Mutations in a minibinder against a Cytophagales thioredoxin domain-containing protein

Target, a thioredoxin domain-containing protein from Cytophagales: MKSPHANYKKTIGLTFALLLWMGIHMATAQEIQVIKYEELNQIIQKQDGKTRVINFWATWCAPCVKELPQFEALYEKYKNKNTEVILVSMDFADQLDAKVKKFAAKKNLKSTLYLLDETDYNSFIDKIDPAWSGAIPATLMIRSKTNTRIFIEKEFKEGELEKVYLNFIN

Starting binder: LVEEVKEILDEVKKNIEKALDYGDKLEKLVKEHMKGAGEDGAFALRIVQKMKKAKGADEGSMYLQWLLTFLEIVRERAQ

Co-folded model of the target and the binder:
């Protein structure tokens, strides 16, 4: 005859395994919202005192992909220091499932991810920076606390992103 | 004044036709030079088609920059 003690241990083990399974599934989902330039502009204009580092990239853009680990490292280091890191995919919207989601899952991207489904880039490019050619990679840093911003149209060398960020917030 | 405005309008029309002609030339070049390039050729052509349908100069320039960047990536892969 099995003791009540043995049944209790089996029940606890099964319950714990189910909770771990559910927790793992919840932790692995990377949500990518499809937005228009109006929605992105609302994020850019938000007056909540945060610093935002916004990177424009695409899965087909090798220099964009090469620098992404620096943005992920910046996120991990400063996410609890009033800083958001936002990755904005410029991939065509119909490639969300086939390219962008697969890439984000494969690279385990943790930063906030959007896909920009833009129908008219003309006013958007100028609103980001009047001198922007529209080329990627490009990075916008915004400090809503001081209403300051910088825009950088280049691939960052190793370690360069954090140096630029620290100089911007000081 | 009317005749002068008509002359300006005709010149604007010629410039628009020339820009459309360059778009068609670029599409033809991509089709010819990337024939048999598979997904790379298809993607380059898609960028050109977006550029041709651009609603303004900044959008058109953006797609040209994307095309140049992509073609450089493809060229480097072939080395």
């Amino acid at each position: 005859m099995k003791s009540p003690h043995a049944n209790y241990k089996k029940t606890i083990g099964l319950t714990f395994a189910l909770l771990l399974w559910m927790g793992i599934h919840m932790a692995t989902a990377q949500e990518i919202q499809v937005i228009k330039y109006e929605e992105l502009n609302q994020i850019i204009q938000k007056q909540d005192g945060k610093t935002r580092v916004i990177n424009f990239w695409a899965t087909w853009c090798a220099p964009c992909v090469k620098e992404l680990p620096q943005f992920e490292a910046l996120y991990e280091k400063y996410k609890n220091k009033n800083t958001e890191v936002i990755l904005v995919s410029m991939d065509f919207a119909d490639q969300l499932d086939a390219k962008v989601k697969k890439f984000a899952a494969k690279k385990n991207l943790k930063s906030t991810l959007y896909l920009l489904d833009e129908t008219d880039y003309n006013s958007f490019i100028d609103k980001i920076d009047p001198a922007w050619s529209g080329a990627i990679p490009a990075t916008l840093m915004i400090r809503s606390k001081t209403n300051t911003r910088i825009f950088i149209e280049k691939e960052f060398k190793e370690g360069e992103l954090e140096k630029v960020y620290l100089n911007f917030i000081n | 004044l009317v005749e002068e405005v008509k002359e300006i309008l005709d010149e604007v029309k010629k410039n628009i036709e020339k820009a459309l002609d360059y778009g068609d030339k670029l599409e033809k070049l991509v089709k010819e030079h990337m024939k048999g390039a598979g997904e790379d050729g298809a993607f380059a052509l898609r960028i050109v088609q977006k550029m041709k349908k651009a609603k303004g100069a900044d959008e058109g320039s953006m797609y040209l920059q994307w095309l140049l960047t992509f073609l450089e990536i493809v060229r480097e892969r072939a080395q």

All structures and binding changes here are computational predictions, not experimental observations.

Mutant 1. In the presence of Phe43Lys, predicted binding is greatly diminished. In the parent, the best design so far, Phe43 on binder helix 3 lies against target Trp60 and Phe92. The mutant has no reliable bound structure, probably because a charged side chain suits this aromatic patch poorly.

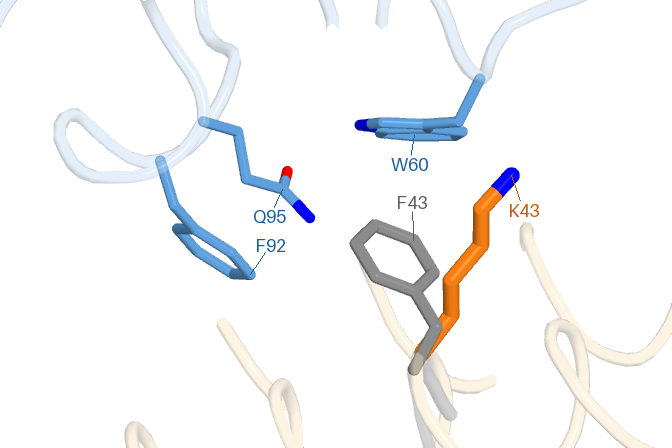
Phe43Lys overlaid on the parent's pose, with the old side chain gray, the new one orange, and target Trp60, Phe92 and Gln95 blue. The close-ups each come from a single predicted structure, whose polar contacts are dashed; some don't hold up in repeat predictions, and the text doesn't count them.

Mutant 2. Once Lys50Tyr + Ala57Thr + Met62Phe is introduced, the modelled interaction weakens sharply. In the parent, Lys50 meets target Phe92, Ala57 grazes target Asn122, and Met62 on helix 4 nestles against target Tyr121, Ile125 and Gly134. A rigid ring may not fit where methionine does, but the mutant's placement is uncertain and no mutation is isolated.

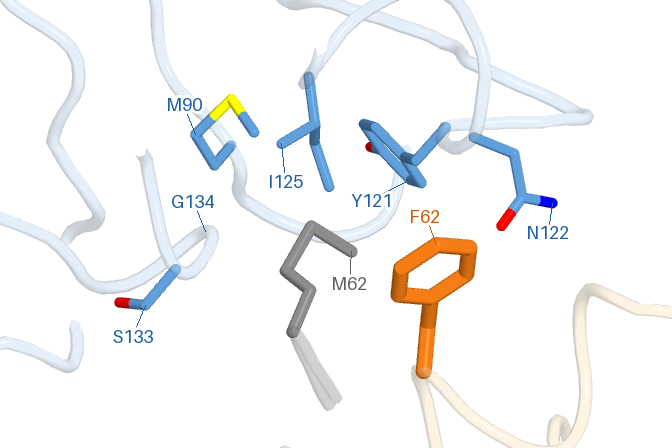
Met62Phe overlaid on the parent's pose, near target Tyr121, Ile125 and Gly134.

Mutant 3. Tyr63Ala is predicted to be strongly affinity-lowering. Binder Tyr63 on helix 4 rests on target Phe92. Alanine presumably leaves that nonpolar surface uncovered, and no convincing complex emerges.

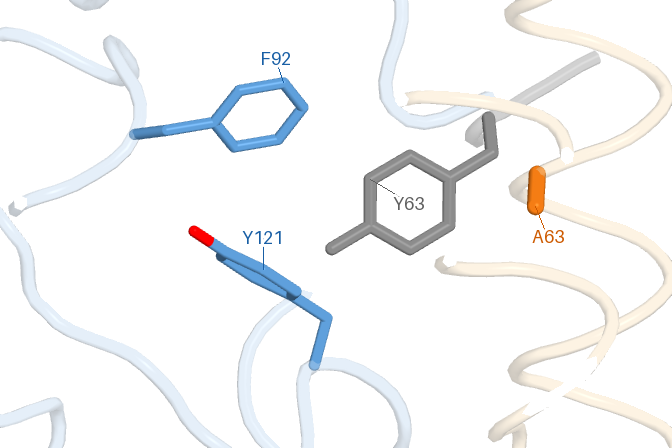
Tyr63Ala overlaid on the parent's pose, beside target Phe92 and Tyr121.

Mutant 4. Our model estimates that Phe43Met + Arg46Ile + Gln65Arg greatly diminishes binding. The binder gives up the Phe43 ring, the Arg46 charge that pairs with target Asp94, and the Gln65 side chain lying against target Ser133 and Ala135. Any of these could matter, and the new contacts cannot be assigned reliably.

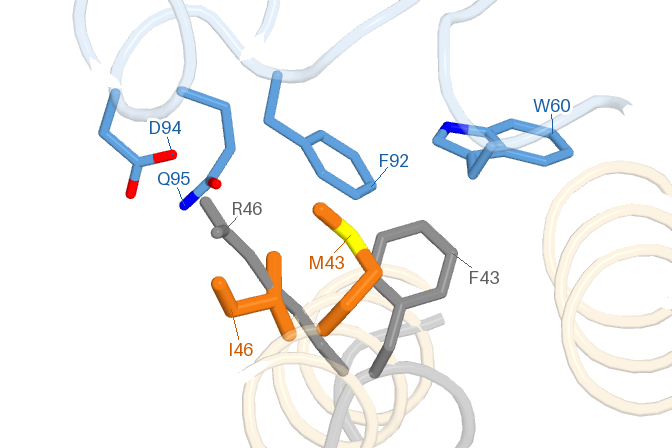
Arg46Ile and Phe43Met with target Trp60, Phe92 and Asp94.

Mutant 5. The Glu39Asp + Ile47Lys + Tyr63Ala variant is expected to engage the target far less strongly than the parent. Binder Glu39 and Ile47 only brush target Lys99 and Phe92, respectively. The mutant finds no settled position, which Tyr63Ala could explain, since it does the same alone.

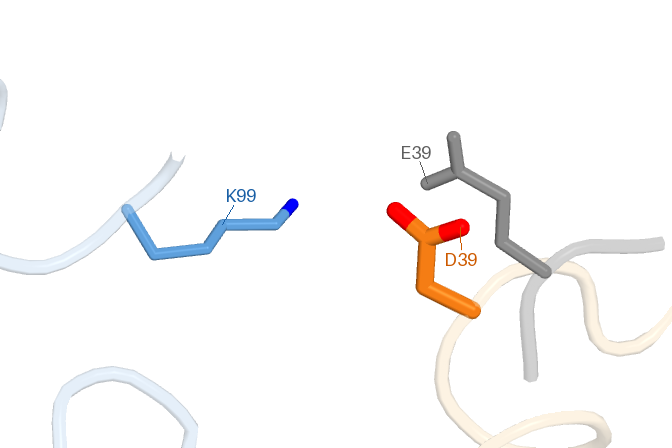
Glu39Asp overlaid on the parent's pose, near target Lys99.

Mutant 6. With Met62Val present, computed binding is much reduced. Short, branched valine probably cannot follow methionine's reach toward target Tyr121, Ile125 and Gly134, though the complex is too uncertain to confirm this.

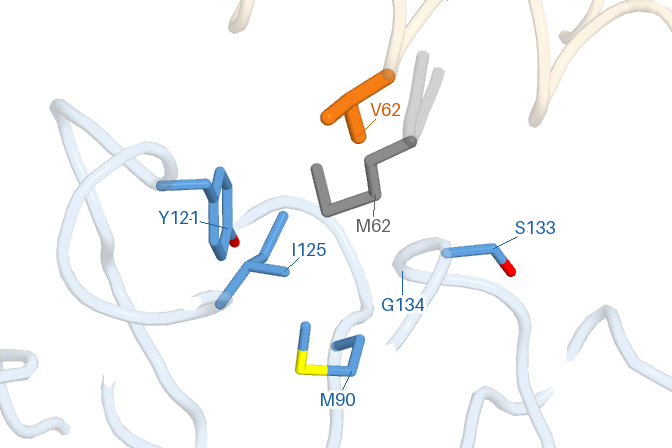
Met62Val overlaid on the parent's pose, facing target Tyr121, Ile125 and Gly134.

Mutant 7. Once Phe43Trp is introduced, the predicted interaction weakens severely. No dependable arrangement replaces phenylalanine's packing against target Trp60 and Phe92. Tryptophan is aromatic too, so size and shape seem to matter here.

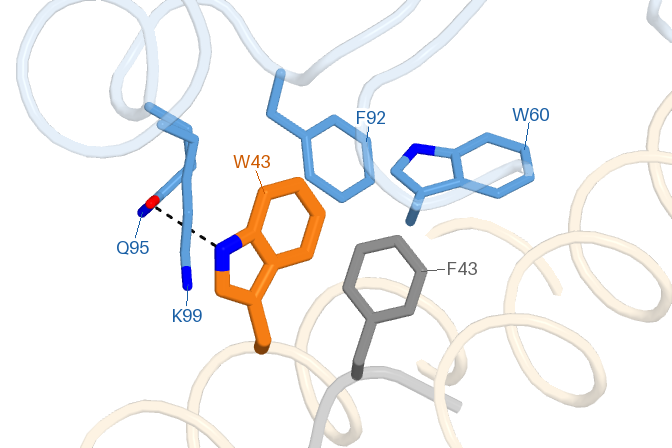
Phe43Trp with target Trp60, Phe92, Gln95 and Lys99.

Mutant 8. Ile73Tyr is predicted to be strongly affinity-enhancing and becomes the parent. On binder helix 4, Ile73 touches target Cys61, Ala62 and Pro63, whereas tyrosine lies against target Trp60. Binder Gln65 also gains hydrogen bonds to target Ser133, and binder Glu59 packs against target Asn122. Ring-to-ring packing may seat the whole helix better.

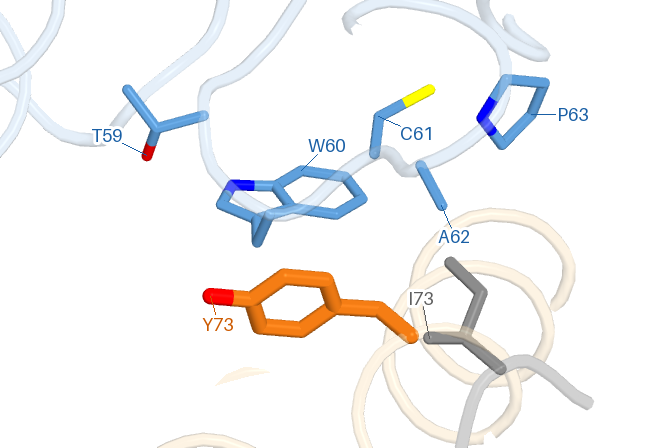
Ile73Tyr with target Trp60, Cys61, Ala62 and Pro63.

Mutant 9. Our model estimates a large loss of binding for Lys50Phe + Met62Ser + Trp66Tyr. The parent's Trp66, on helix 4, contacts target Trp60, Met90 and Phe92 and hydrogen-bonds to the target Gly134 backbone. The mutant cannot be placed with confidence. Shrinking both Met62 and Trp66 plausibly hollows out the interface, although the mutations' effects are not separated.

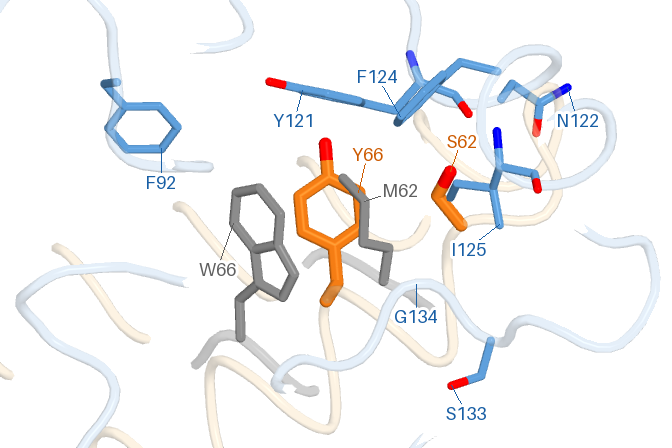
Trp66Tyr and Met62Ser overlaid on the parent's pose, near target Phe92, Tyr121, Ile125 and Gly134.

Mutant 10. The Gly56Thr + Asp58Leu + Met62Asp variant is predicted to engage the target far more weakly than the parent. Binder Gly56 skims target Asn122, and binder Asp58 sits near the like-charged target Asp126. Despite removing that repulsion, the mutant lacks a clear binding mode, perhaps because it puts a charge in methionine's nonpolar site.

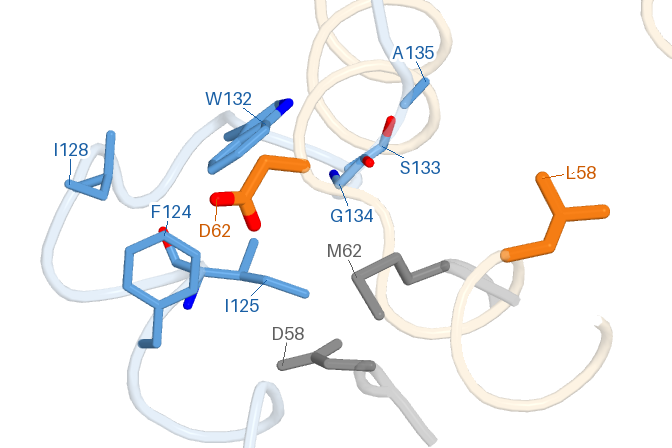
Met62Asp and Asp58Leu overlaid on the parent's pose, near target Ile125, Trp132 and Gly134.

Mutant 11. In the presence of Phe70Val, modelled binding falls steeply. Phe70 on binder helix 4 leans on target Trp60. Valine is probably too short to do so, and the bound geometry becomes uncertain.

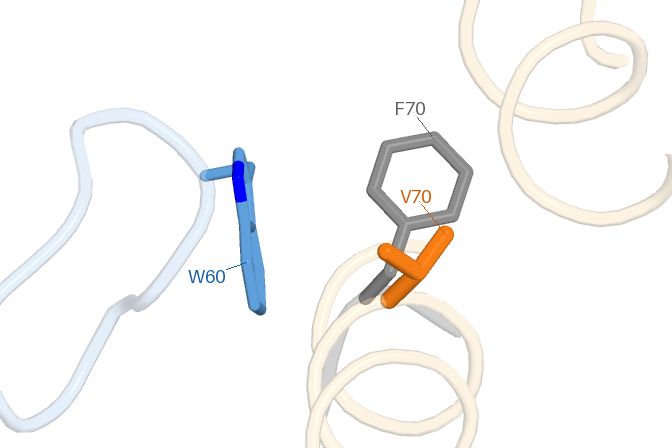
Phe70Val overlaid on the parent's pose, beside target Trp60.

Mutant 12. Once Glu59Trp + Tyr73Phe + Glu76Lys is introduced, the computed interaction weakens greatly. In the parent, Glu59 lies against target Tyr121 and Asn122, Tyr73 meets target Trp60, and Glu76 just reaches target Ala62. Without a trustworthy mutant structure, the added bulk, lost hydroxyl and reversed charge all remain possible causes.

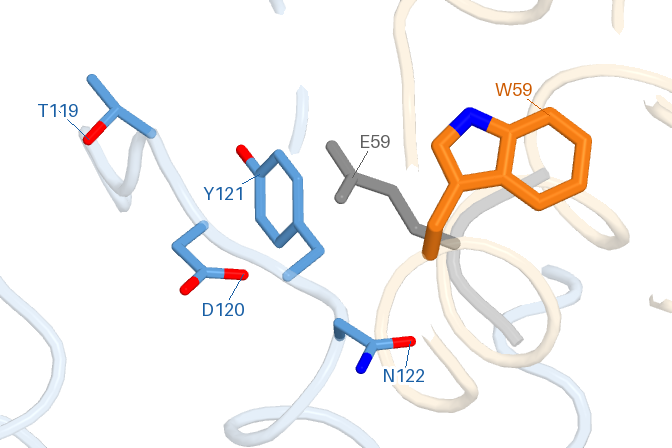
Glu59Trp overlaid on the parent's pose, near target Asp120, Tyr121 and Asn122.

Mutant 13. Gly56Ser is predicted to be affinity-lowering. This binder loop position goes from grazing target Asn122 to hydrogen-bonding with it, and binder Glu39 gains a salt bridge to target Lys99. These contacts do not explain the loss.

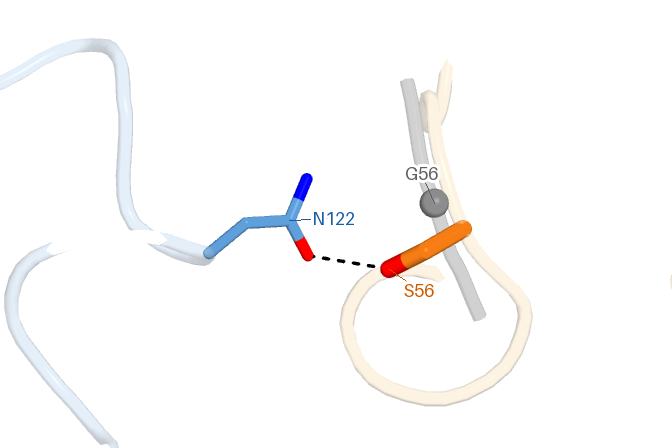
Gly56Ser with target Asn122.

Mutant 14. Our model estimates that Asp58Lys + Tyr63Phe + Arg77Lys greatly boosts binding, and all three carry forward. On binder helix 4, Lys58 replaces repulsion from target Asp126 with a salt bridge and hydrogen-bonds to the backbone of target Pro130 and Trp132. Binder Phe63 keeps tyrosine's contacts with target Phe92 and Tyr121, position 77 makes no lasting contact either way, and binder Gln65 loses its bond to the target Ser133 backbone. The charge reversal is a plausible cause, but is not tested alone.

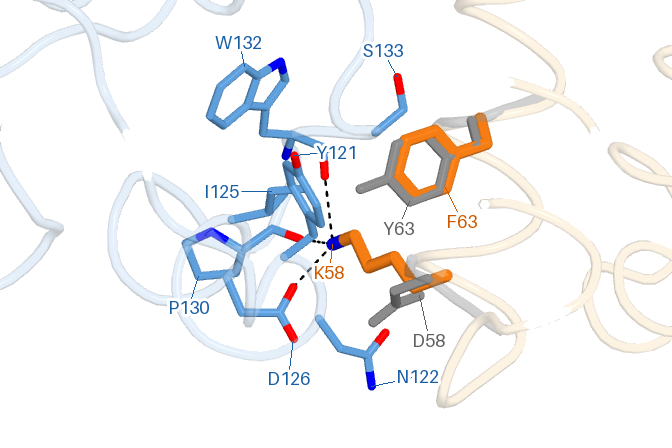
Asp58Lys and Tyr63Phe with target Tyr121, Asp126, Pro130 and Trp132.

Mutant 15. The Lys50Leu + Gly56Ser + Ser61Tyr variant is expected to engage the target more strongly than the parent, and replaces it. Binder Leu50 offers target Phe92 a less polar partner than lysine, Ser56 hydrogen-bonds to target Asn122, and Tyr61 newly reaches target Ser133. Binder Trp66 shifts from target Phe92 to Tyr121, binder Phe63 also leaves Phe92, and binder Glu59 loses its backbone hydrogen bond to Asn122. Since Gly56Ser alone is unfavorable in an earlier parent, the gain may come from the other mutations.

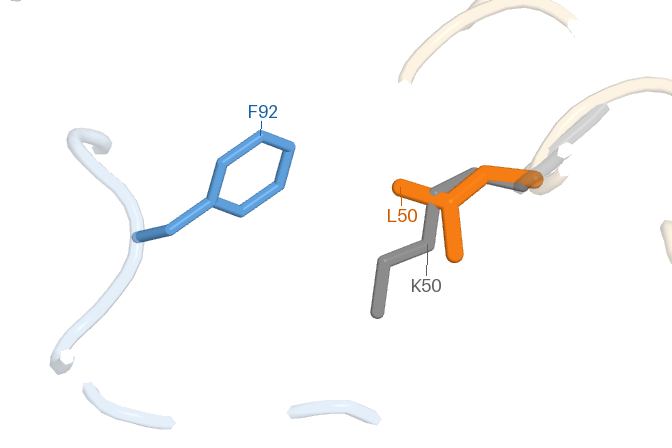
Lys50Leu with target Phe92.

Mutant 16. In the presence of Glu39Asn + Arg46Ser + Glu76Phe, predicted binding is diminished. Salt bridges from binder Arg46 to target Asp94 and from binder Glu76 to target Lys66 disappear. In the mutant, Ser46 hardly reaches target Phe92, while Asn39 and Phe76 find no stable partner. The lost charge pairs probably contribute.

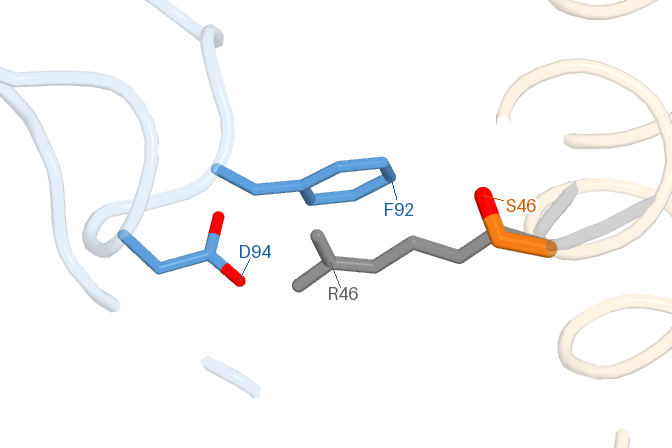
Arg46Ser with target Phe92 and Asp94.

Mutant 17. Once Leu50Ile + Trp66Ile + Glu76Tyr is introduced, the modelled interaction weakens sharply. Binder Ile50 still meets target Phe92. Binder Ile66 keeps target Trp60 but loses Met90, Tyr121 and the Gly134 hydrogen bond, and binder Tyr76 forfeits the salt bridge to target Lys66. Losing the large, hydrogen-bonding indole looks costly, though its share is not isolated.

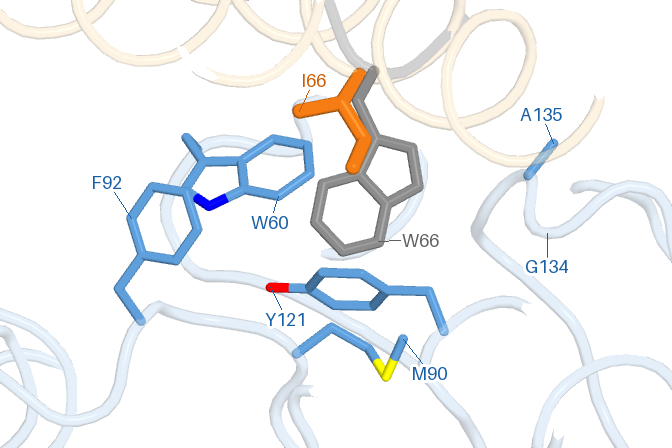
Trp66Ile with target Trp60, Met90, Tyr121 and Gly134.

Mutant 18. Thr69Trp is predicted to be strongly affinity-lowering. On binder helix 4, tryptophan retains threonine's contacts with target Trp60 and Cys61, adding target Pro63 and a hydrogen bond to the target Ile136 backbone. The contacts do not account for the drop, though the bulk may strain the fit.

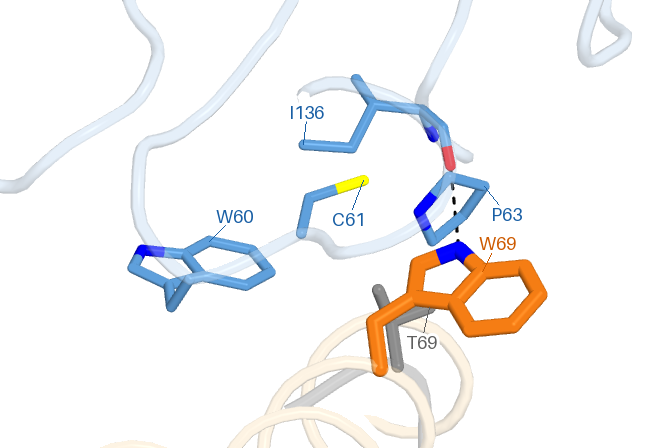
Thr69Trp with target Trp60, Cys61, Pro63 and Ile136.

The best design is mutant 15, which carries Lys50Leu + Gly56Ser + Asp58Lys + Ser61Tyr + Tyr63Phe + Ile73Tyr + Arg77Lys and is predicted to bind far better than the start.

Final binder: LVEEVKEILDEVKKNIEKALDYGDKLEKLVKEHMKGAGEDGAFALRIVQLMKKAKSAKEGYMFLQWLLTFLEYVREKAQ

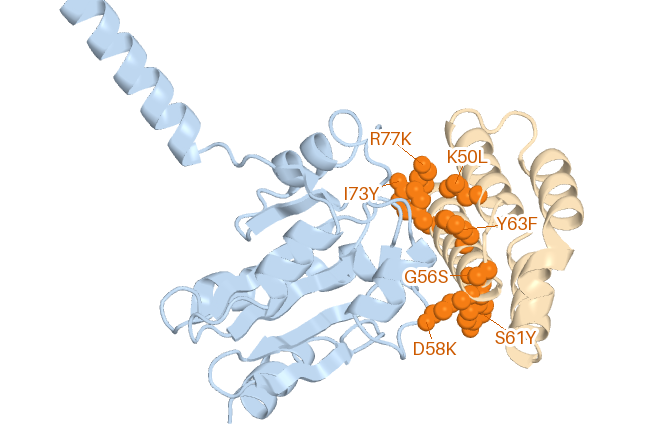
The final complex, with the target pale blue, the binder pale orange and side chains that differ from the start as orange spheres.

The predictions favor a binder whose helices 3 and 4 cover target Trp60, Phe92 and Tyr121 with well-fitted nonpolar side chains. Binder Phe43, Trp66, Phe70 and Tyr73 gather around target Trp60, alongside a small Thr69. Flexible methionine suits binder position 62, an aromatic ring suits 63, and leucine is accommodated at 50. Around this core, the favored design pairs binder Arg46, Lys58 and Glu76 with target Asp94, Asp126 and Lys66, respectively, although the evidence for these comes from combined mutations.

The predictions disfavor trimming binder positions 62, 63, 70 and probably 66, putting lysine at 43, forcing tryptophan into 43 or 69, and stripping away the outer salt bridges. An added hydrogen bond does not by itself ensure better predicted binding.